# Substitutions in a minibinder against a Gordonibacter transcriptional regulator

The binder, a helical protein of 92 residues, covers a surface of helices and loops where hydrophobic patches lie among charged side chains. This surface belongs to a helix-turn-helix transcriptional regulator from Gordonibacter sp., possibly represented here by a single domain. All structures and binding effects below are computed predictions, and however reasonable they look, none has been measured.

Target: MLTIAAVFALNESTFAQRRIFADLDLSMPEQSMFASIDAGCTTLGQQRGLTTREVEVLQLLCKGRSTSYIAESLFISENTVRSHAKHIYAKLDVHSKQKILDLIAAH

Starting binder: MSAEFSREEFRLLLRLVLAANDYFEGPRSRENMEALREVLLAIFRKMPRERAARYIRELVQYFADNYGREAGKELLDFIAEVFAEYEREAAQ

This is the structural model for those sequences.
């Protein structure tokens, strides 16, 4: 079970891989993009009246997780996930995950 | 613009996550590959390399954790190919 850091350290990077990571200062603190996505979903949920469970589903949707993954992760059925997603899309007045980006980024 | 995600940077990062998942969970179609390629090029053009590299590392780790080590390596290889393309175009 190798982490990505161990893969990077052990590996045979392609020439391009070495360039993209060259001189990277890994000691510098950085805001996690996944944490920022989660926070944006929470804020949007508060603004639009999403339930706690709906925010959890929204966070996983925005991270690209499938219906089956979400169902397993939250210990609910896939049909229940689809029902949550339907309510989320209705409350946000959107028809796609990509439109959610505009709402989260509007801050 | 660097104190927080700019609106444009955050939108790009969200599109990156969705495009990467569509490519790996959806058909490995030309359309899904092109969508991922285009958002990566936009990131390389609009973000400092250090910041882009940190987010790419975070994304690749997420994929390795959720889809397995080979998926993470495949994503990293694809991103590296796009970065090489970006560098060639930037050098003209």
């Amino acid at each position: 079970m190798l982490t990505i850091a161990a893969v990077f350290a052990l590996n045979e990077s392609t020439f391009a891989q070495r360039r993209i990571f060259a001189d990277l200062d890994l000691s510098m603190p950085e805001q996690s993009m996944f944490a920022s996505i989660d926070a944006g979903c929470t804020t949007l949920g508060q603004q639009r009246g999403l339930t706690t469970r709906e925010v959890e589903v929204l966070q996983l949707l925005c991270k690209g997780r499938s219906t089956s993954y979400i169902a397993e992760s939250l210990f609910i059925s896939e049909n229940t996930v689809r029902s949550h997603a339907k309510h989320i899309y209705a409350k946000l007045d959107v028809h796609s995950k990509q439109k959610i980006l505009d709402l989260i980024a509007a801050h | 613009m660097s104190a927080e995600f700019s609106r444009e940077e955050f939108r790009l990062l969200l599109r990156l996550v969705l495009a990467a998942n569509d490519y790996f969970e959806g058909p490995r179609s030309r359309e899904n590959m092109e969508a991922l390629r285009e958002v990566l090029l936009a990131i390389f053009r609009k973000m400092p390399r250090e910041r882009a590299a940190r987010y790419i590392r975070e994304l690749v780790q997420y994929f390795a954790d959720n889809y397995g080590r080979e998926a993470g390596k495949e994503l990293l290889d694809f991103i590296a190919e796009v970065f090489a393309e970006y560098e060639r175009e930037a050098a003209q």

Each variant is built on the running best, initially the starting binder, and compared with it. Substitutions are always in the binder.

## 1. R11E, Y62F and A80L

R11 in helix 1 forms a salt bridge with target D102 and touches A105. Y62 in helix 3 lies against target F34 and hydrogen-bonds to R65, while A80 in helix 4 meets target A16. The variant gives a predicted loss and cannot be reliably placed on the target. Charge reversal beside D102, removal of the tyrosine hydroxyl and added bulk at position 80 could each contribute. The starting binder is retained.

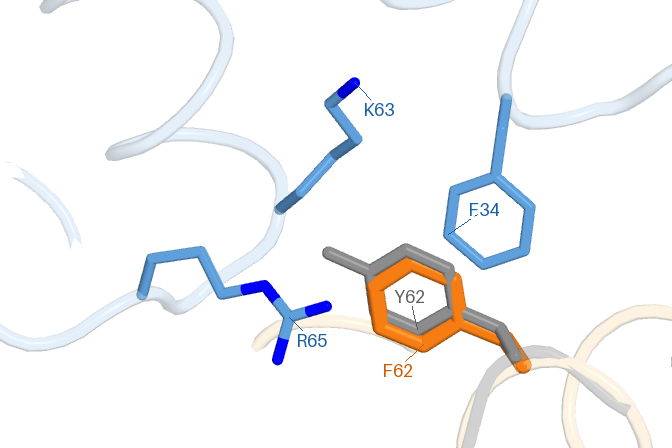
Y62F beside target F34, K63 and R65, with the old side chain gray, the new one orange and target residues blue. These views use one predicted model apiece and draw its polar contacts as dashes; the description keeps to bonds found in a majority of the models.

## 2. Y55K and E58P

In helix 3, Y55 hydrogen-bonds to target E30 and touches M33. E58 lies along target S32, M33 and F34, hydrogen-bonding to the serine and to the backbone of the other two. Predicted binding is essentially unchanged, and neither substitution is kept. The binder settles into a different position, with K55 making no lasting contact and P58 resting against target E30. This repositioning may offset the lost hydrogen bonds.

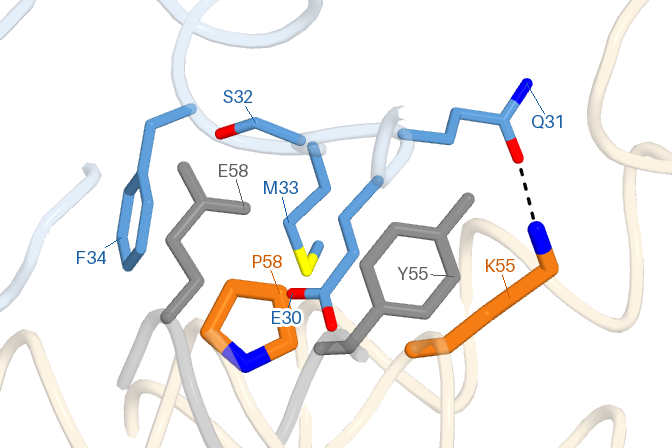
E58P and Y55K with target residues E30 to F34.

## 3. F44W and E87Y

F44 in helix 2 has no persistent target contact, whereas E87 in helix 4 forms a salt bridge with target R19. A predicted loss follows, with no dependable model of the complex, and the pair is dropped. Tyrosine cannot supply the negative charge that suits R19, but the larger ring at position 44 might also disturb the binder's own packing.

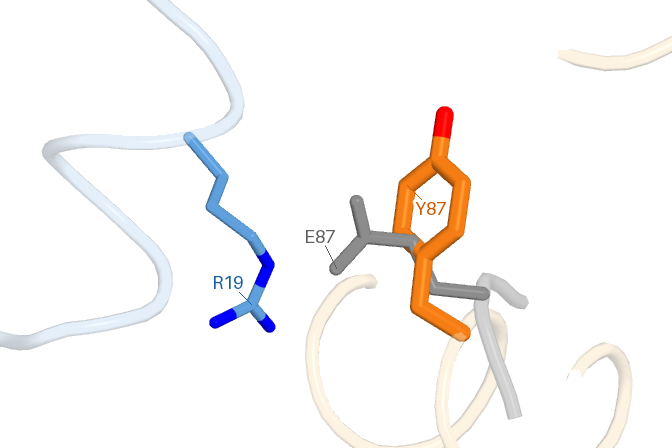
E87Y near target R19, with the variant laid onto the earlier design's pose.

## 4. R7P

R7 in helix 1 contacts target A105 and A106 and hydrogen-bonds to the A106 backbone. The prediction stays about level. P7 only grazes target A105, which suggests that the arginine's contacts add little and that proline is tolerated this early in the helix. The running best keeps R7.

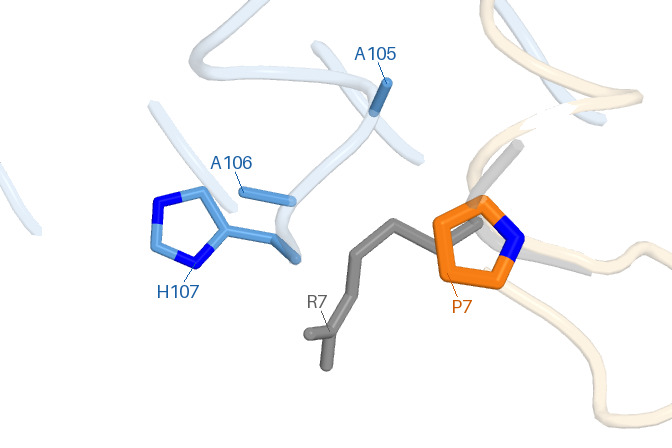
R7P beside target A105, A106 and H107.

## 5. N21Y and Y55L

N21 in helix 1 hydrogen-bonds to the backbone of target K63 and touches G64, and Y55 contacts target E30 and M33. Together the substitutions bring a predicted loss and are discarded. The binding position becomes uncertain, so new contacts cannot be assigned. A rigid ring at position 21 may fit poorly against the target loop, though an effect of L55 cannot be excluded.

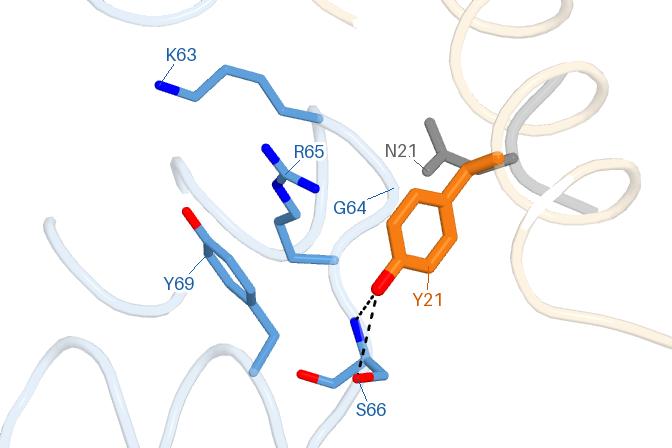
N21Y with target K63, G64, R65, S66 and Y69.

## 6. Q61E

Q61 in helix 3 makes no consistent contact with the target. Glutamate here produces no appreciable predicted change and is not adopted. E61 reaches target T3 and I4 and hydrogen-bonds to the I4 backbone, while binder R57 trades target F21 for I4. Contacts so near a chain end, which is often mobile, may be worth little.

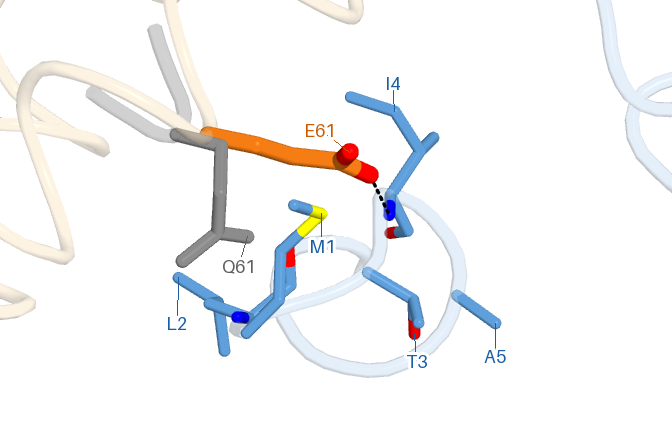
Q61E beside target residues M1 to A5.

## 7. V60I

V60, also in helix 3, does not stably engage the target. The result is a large predicted gain, and this variant becomes the running best. I60 reaches target F15 and F21, and binder R49 adds contacts with target L24 and the I20 backbone. Isoleucine keeps the branched, nonpolar character of valine while extending one carbon farther, probably enough to fill a gap beside the aromatic rings.

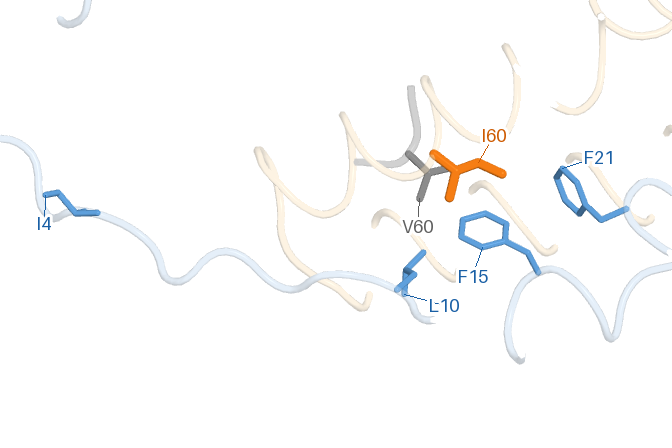
V60I with target I4, L10, F15 and F21.

## 8. L18N, N21M and Y55H

L18 in helix 1 lies against target C62, K97 and L101. N21 contacts target K63 and G64, and Y55 now touches target P29 and M33. The combination yields a predicted gain, and all three substitutions are carried forward.

N18 hydrogen-bonds to target K97 and to the backbone of C62 and G64. M21 lies along target G64 and R65, while H55 only brushes target Q31 and M33. An amide plausibly suits the loop's exposed backbone, and flexible methionine may fit where the tyrosine of variant 5 did not, but no single substitution can be credited.

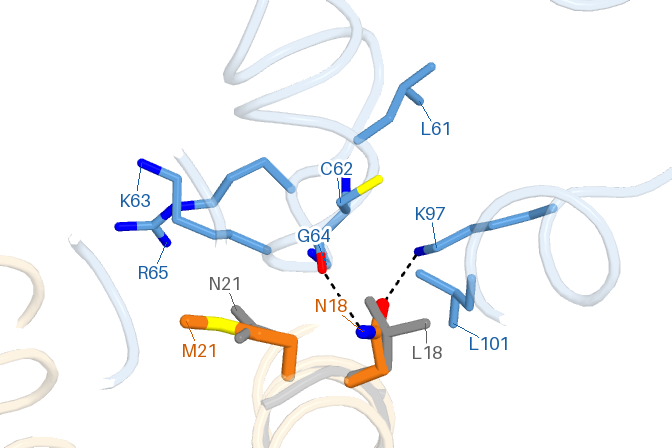
L18N and N21M with target residues L61 to R65, K97 and L101.

## 9. F10L

F10 in helix 1 sits among target S36, I37, I104 and A105. Replacing it leads to a predicted loss, so phenylalanine stays. L10 retains target I104 and A105 but no longer reaches S36 or I37. The broad ring apparently bridges two target helices in a way that the smaller leucine cannot.

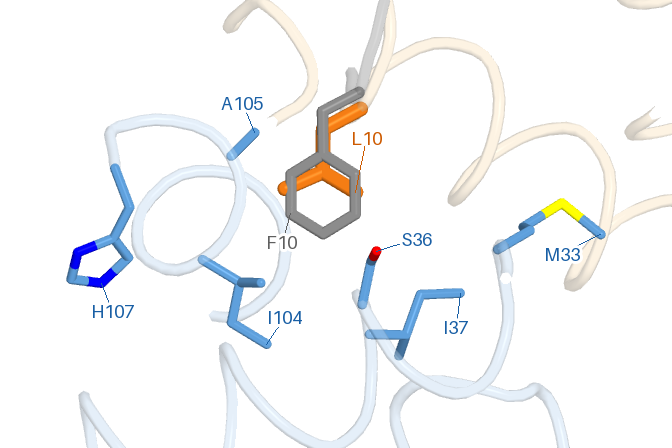
F10L with target M33, S36, I37, I104, A105 and H107.

## 10. E50Y, E58D and Y62L

Along helix 3, E50 touches target L24, E58 engages target S32 to F34, and Y62 contacts target F34 and R65. This set shows a predicted loss and is set aside. Y50 still meets target L24, but the shorter D58 loses the hydrogen bonds and only skims F34. L62 keeps target F34 and gives up R65. Reduced reach at positions 58 and 62 is a plausible cause, although variant 2 suggests that E58 is sometimes replaceable.

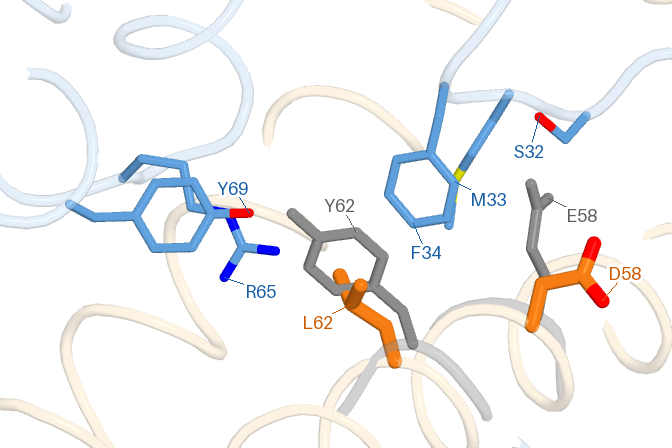
E58D and Y62L with target S32, M33, F34, R65 and Y69.

## 11. R49F, E50V and D65F

In helix 3, R49 hydrogen-bonds to the backbone of target I20 and A22, E50 touches target L24, and D65 makes glancing contact with target A9. The predicted loss is large, and the running best stands. The binder moves on the target, leaving F49 in marginal contact with R19, and V50 and F65 without stable partners. A phenyl ring cannot donate hydrogen bonds to backbone carbonyls as arginine does, which may explain part of the loss.

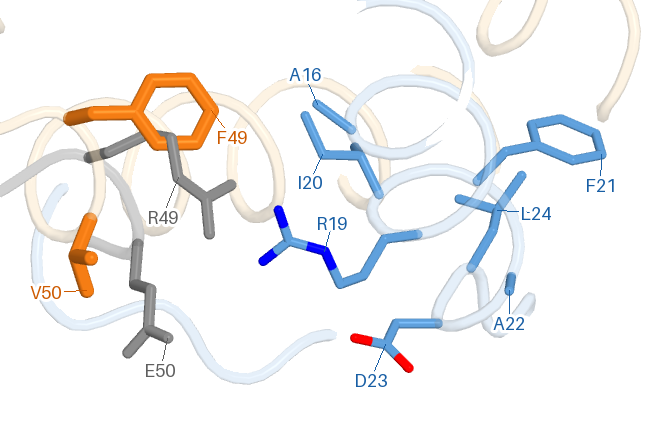
R49F and E50V with target A16 and residues R19 to L24.

## 12. A64V and Y67H

A64 in helix 3 touches target L10, and nearby Y67 hydrogen-bonds to target R65. The pair is neutral in the prediction and is not carried forward. V64 loses the contact with target L10, while H67 preserves the bond to R65. Histidine thus seems able to take over the polar role of this tyrosine.

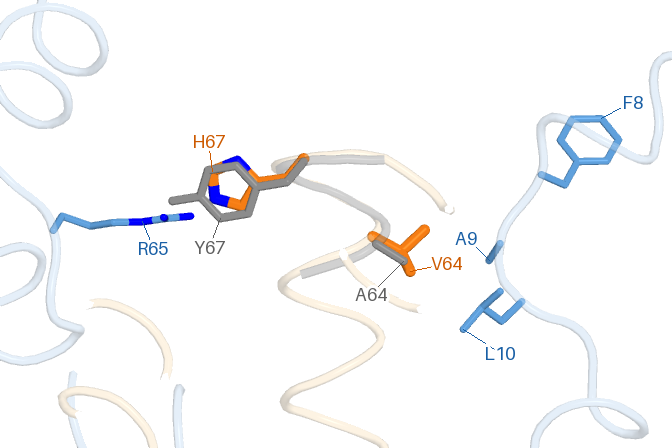
A64V and Y67H with target F8, A9, L10 and R65.

## 13. A53K

A53 in helix 3 nestles against target I20, F21 and L24. Lysine causes a predicted loss and is rejected. K53 hydrogen-bonds to the backbone of target I20 and A22, but binder R49 loses those same bonds, and K53 does not contact F21. The long side chain seems to displace a neighbor's interactions, suggesting that this site favors a small residue.

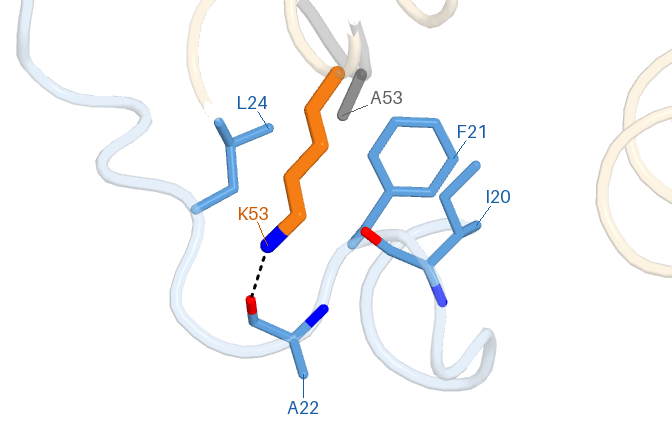
A53K with target I20, F21, A22 and L24.

## 14. A53L, R57W and Y62V

A53 meets target I20, F21 and L24, and Y62 meets target F34 and R65. Between them in helix 3, R57 forms a salt bridge with target E12 and lies against F15, F21 and L26. A large predicted loss results, and none of the substitutions is kept.

L53 retains the alanine's partners, but W57 loses target E12 and F15, and V62 loses R65. The binder is displaced, and its I60 separates from target F15. Crowding around target F21 and the missing polar contacts may both contribute.

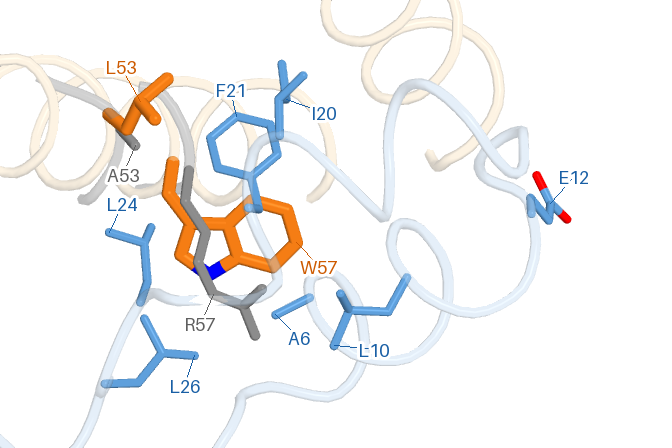
R57W and A53L with target A6, L10, E12, I20, F21, L24 and L26.

## 15. F5L and Y67H

F5, in the loop before helix 1, rests against target Q31, M33 and S36, and Y67 hydrogen-bonds to target R65. This variant registers a predicted gain and becomes the running best. L5 has only slight contact with target S36, and H67 keeps the bond to R65. Elsewhere, binder N18 reaches target L101 and R49 adds contacts with R19 and L24, while other contacts lapse. These changes do not clearly explain the gain. Y67H also appeared in the neutral variant 12, which hints at a role for F5L, but neither was tried alone.

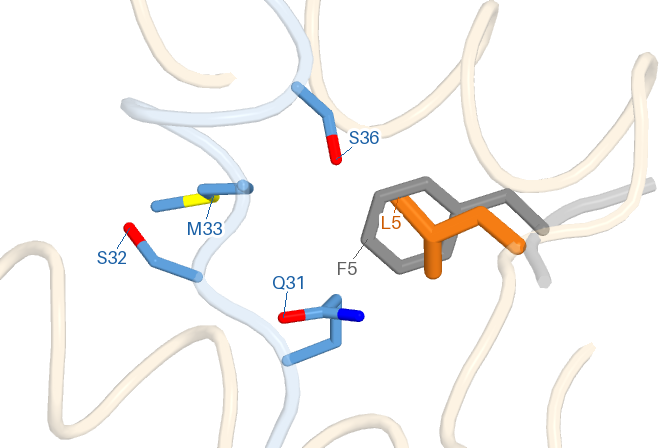
F5L with target Q31, S32, M33 and S36.

## 16. E58P, L59S and Q61L

In helix 3, E58 engages target S32 to F34, L59 touches target M33, and Q61 now contacts target L10. The outcome is a predicted loss, leaving the running best unchanged. P58 has only faint contact with target E30 and F34, S59 scarcely reaches M33, and L61 meets F15. Because E58P was tolerated in variant 2, the loss may depend on also removing the hydrophobic L59, on Q61L, or on the substitutions adopted since.

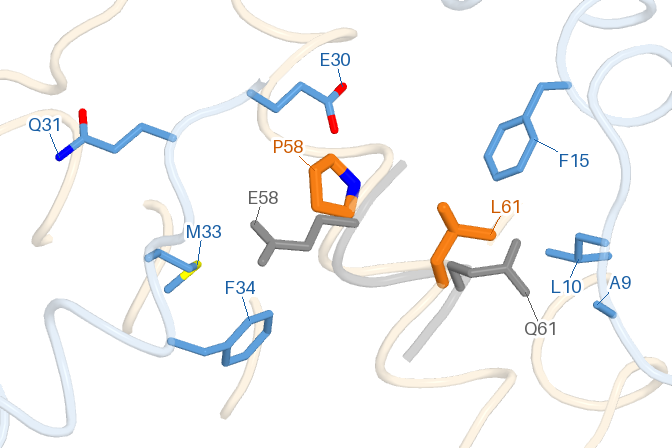
E58P and Q61L with target A9, L10, F15, E30, Q31, M33 and F34.

## The final design and what the target favors

The best design overall is variant 15, which carries F5L, L18N, N21M, Y55H, V60I and Y67H. It shows a large predicted gain over the starting binder, and its interface is modelled with confidence.

Final binder: MSAELSREEFRLLLRLVNAAMDYFEGPRSRENMEALREVLLAIFRKMPRERAARHIRELIQYFADNHGREAGKELLDFIAEVFAEYEREAAQ

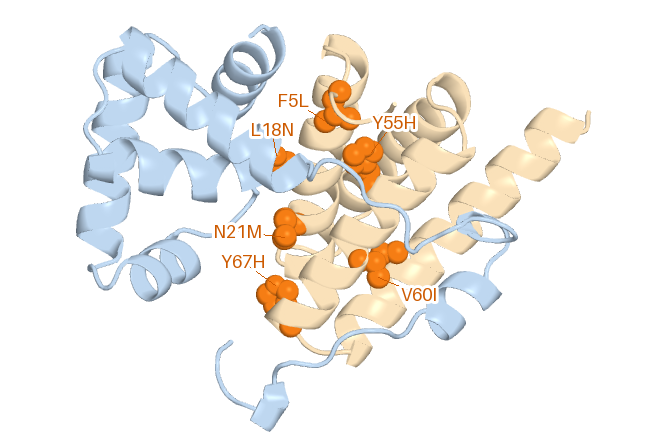
The whole final complex, with the target pale blue, the binder pale orange and side chains that differ from the start as orange spheres.

The predictions favor closely fitted hydrophobic side chains on helices 1 and 3. Single substitutions give the clearest evidence: isoleucine at binder position 60 against target F15, phenylalanine at 10 between target I37 and I104, and alanine at 53 beside target F21. Binder L13, L14, V17 and L59 complete the nonpolar cover over target M33, F34, I37 and L101, though their individual contributions are untested.

Around these patches, the predictions favor side chains that meet exposed backbone and charged groups, on evidence that comes mostly from combined substitutions. Binder R49 hydrogen-bonds to the backbone of target R19, I20 and A22, R57 lies across target F15, F21 and L26, and E58 reaches target S32 and M33. Binder N18 and M21 fit the loop around target G64, Y62 and H67 flank target R65, and E87 pairs with target R19.

The predictions disfavor shrinking F10 to leucine or enlarging A53. Less certainly, they argue against aromatic rings at binder positions 21, 49 and 57, and against replacing Y62, since every variant that does so brings a predicted loss. New contacts alone, such as those near the target's N-terminus, need not give a predicted gain.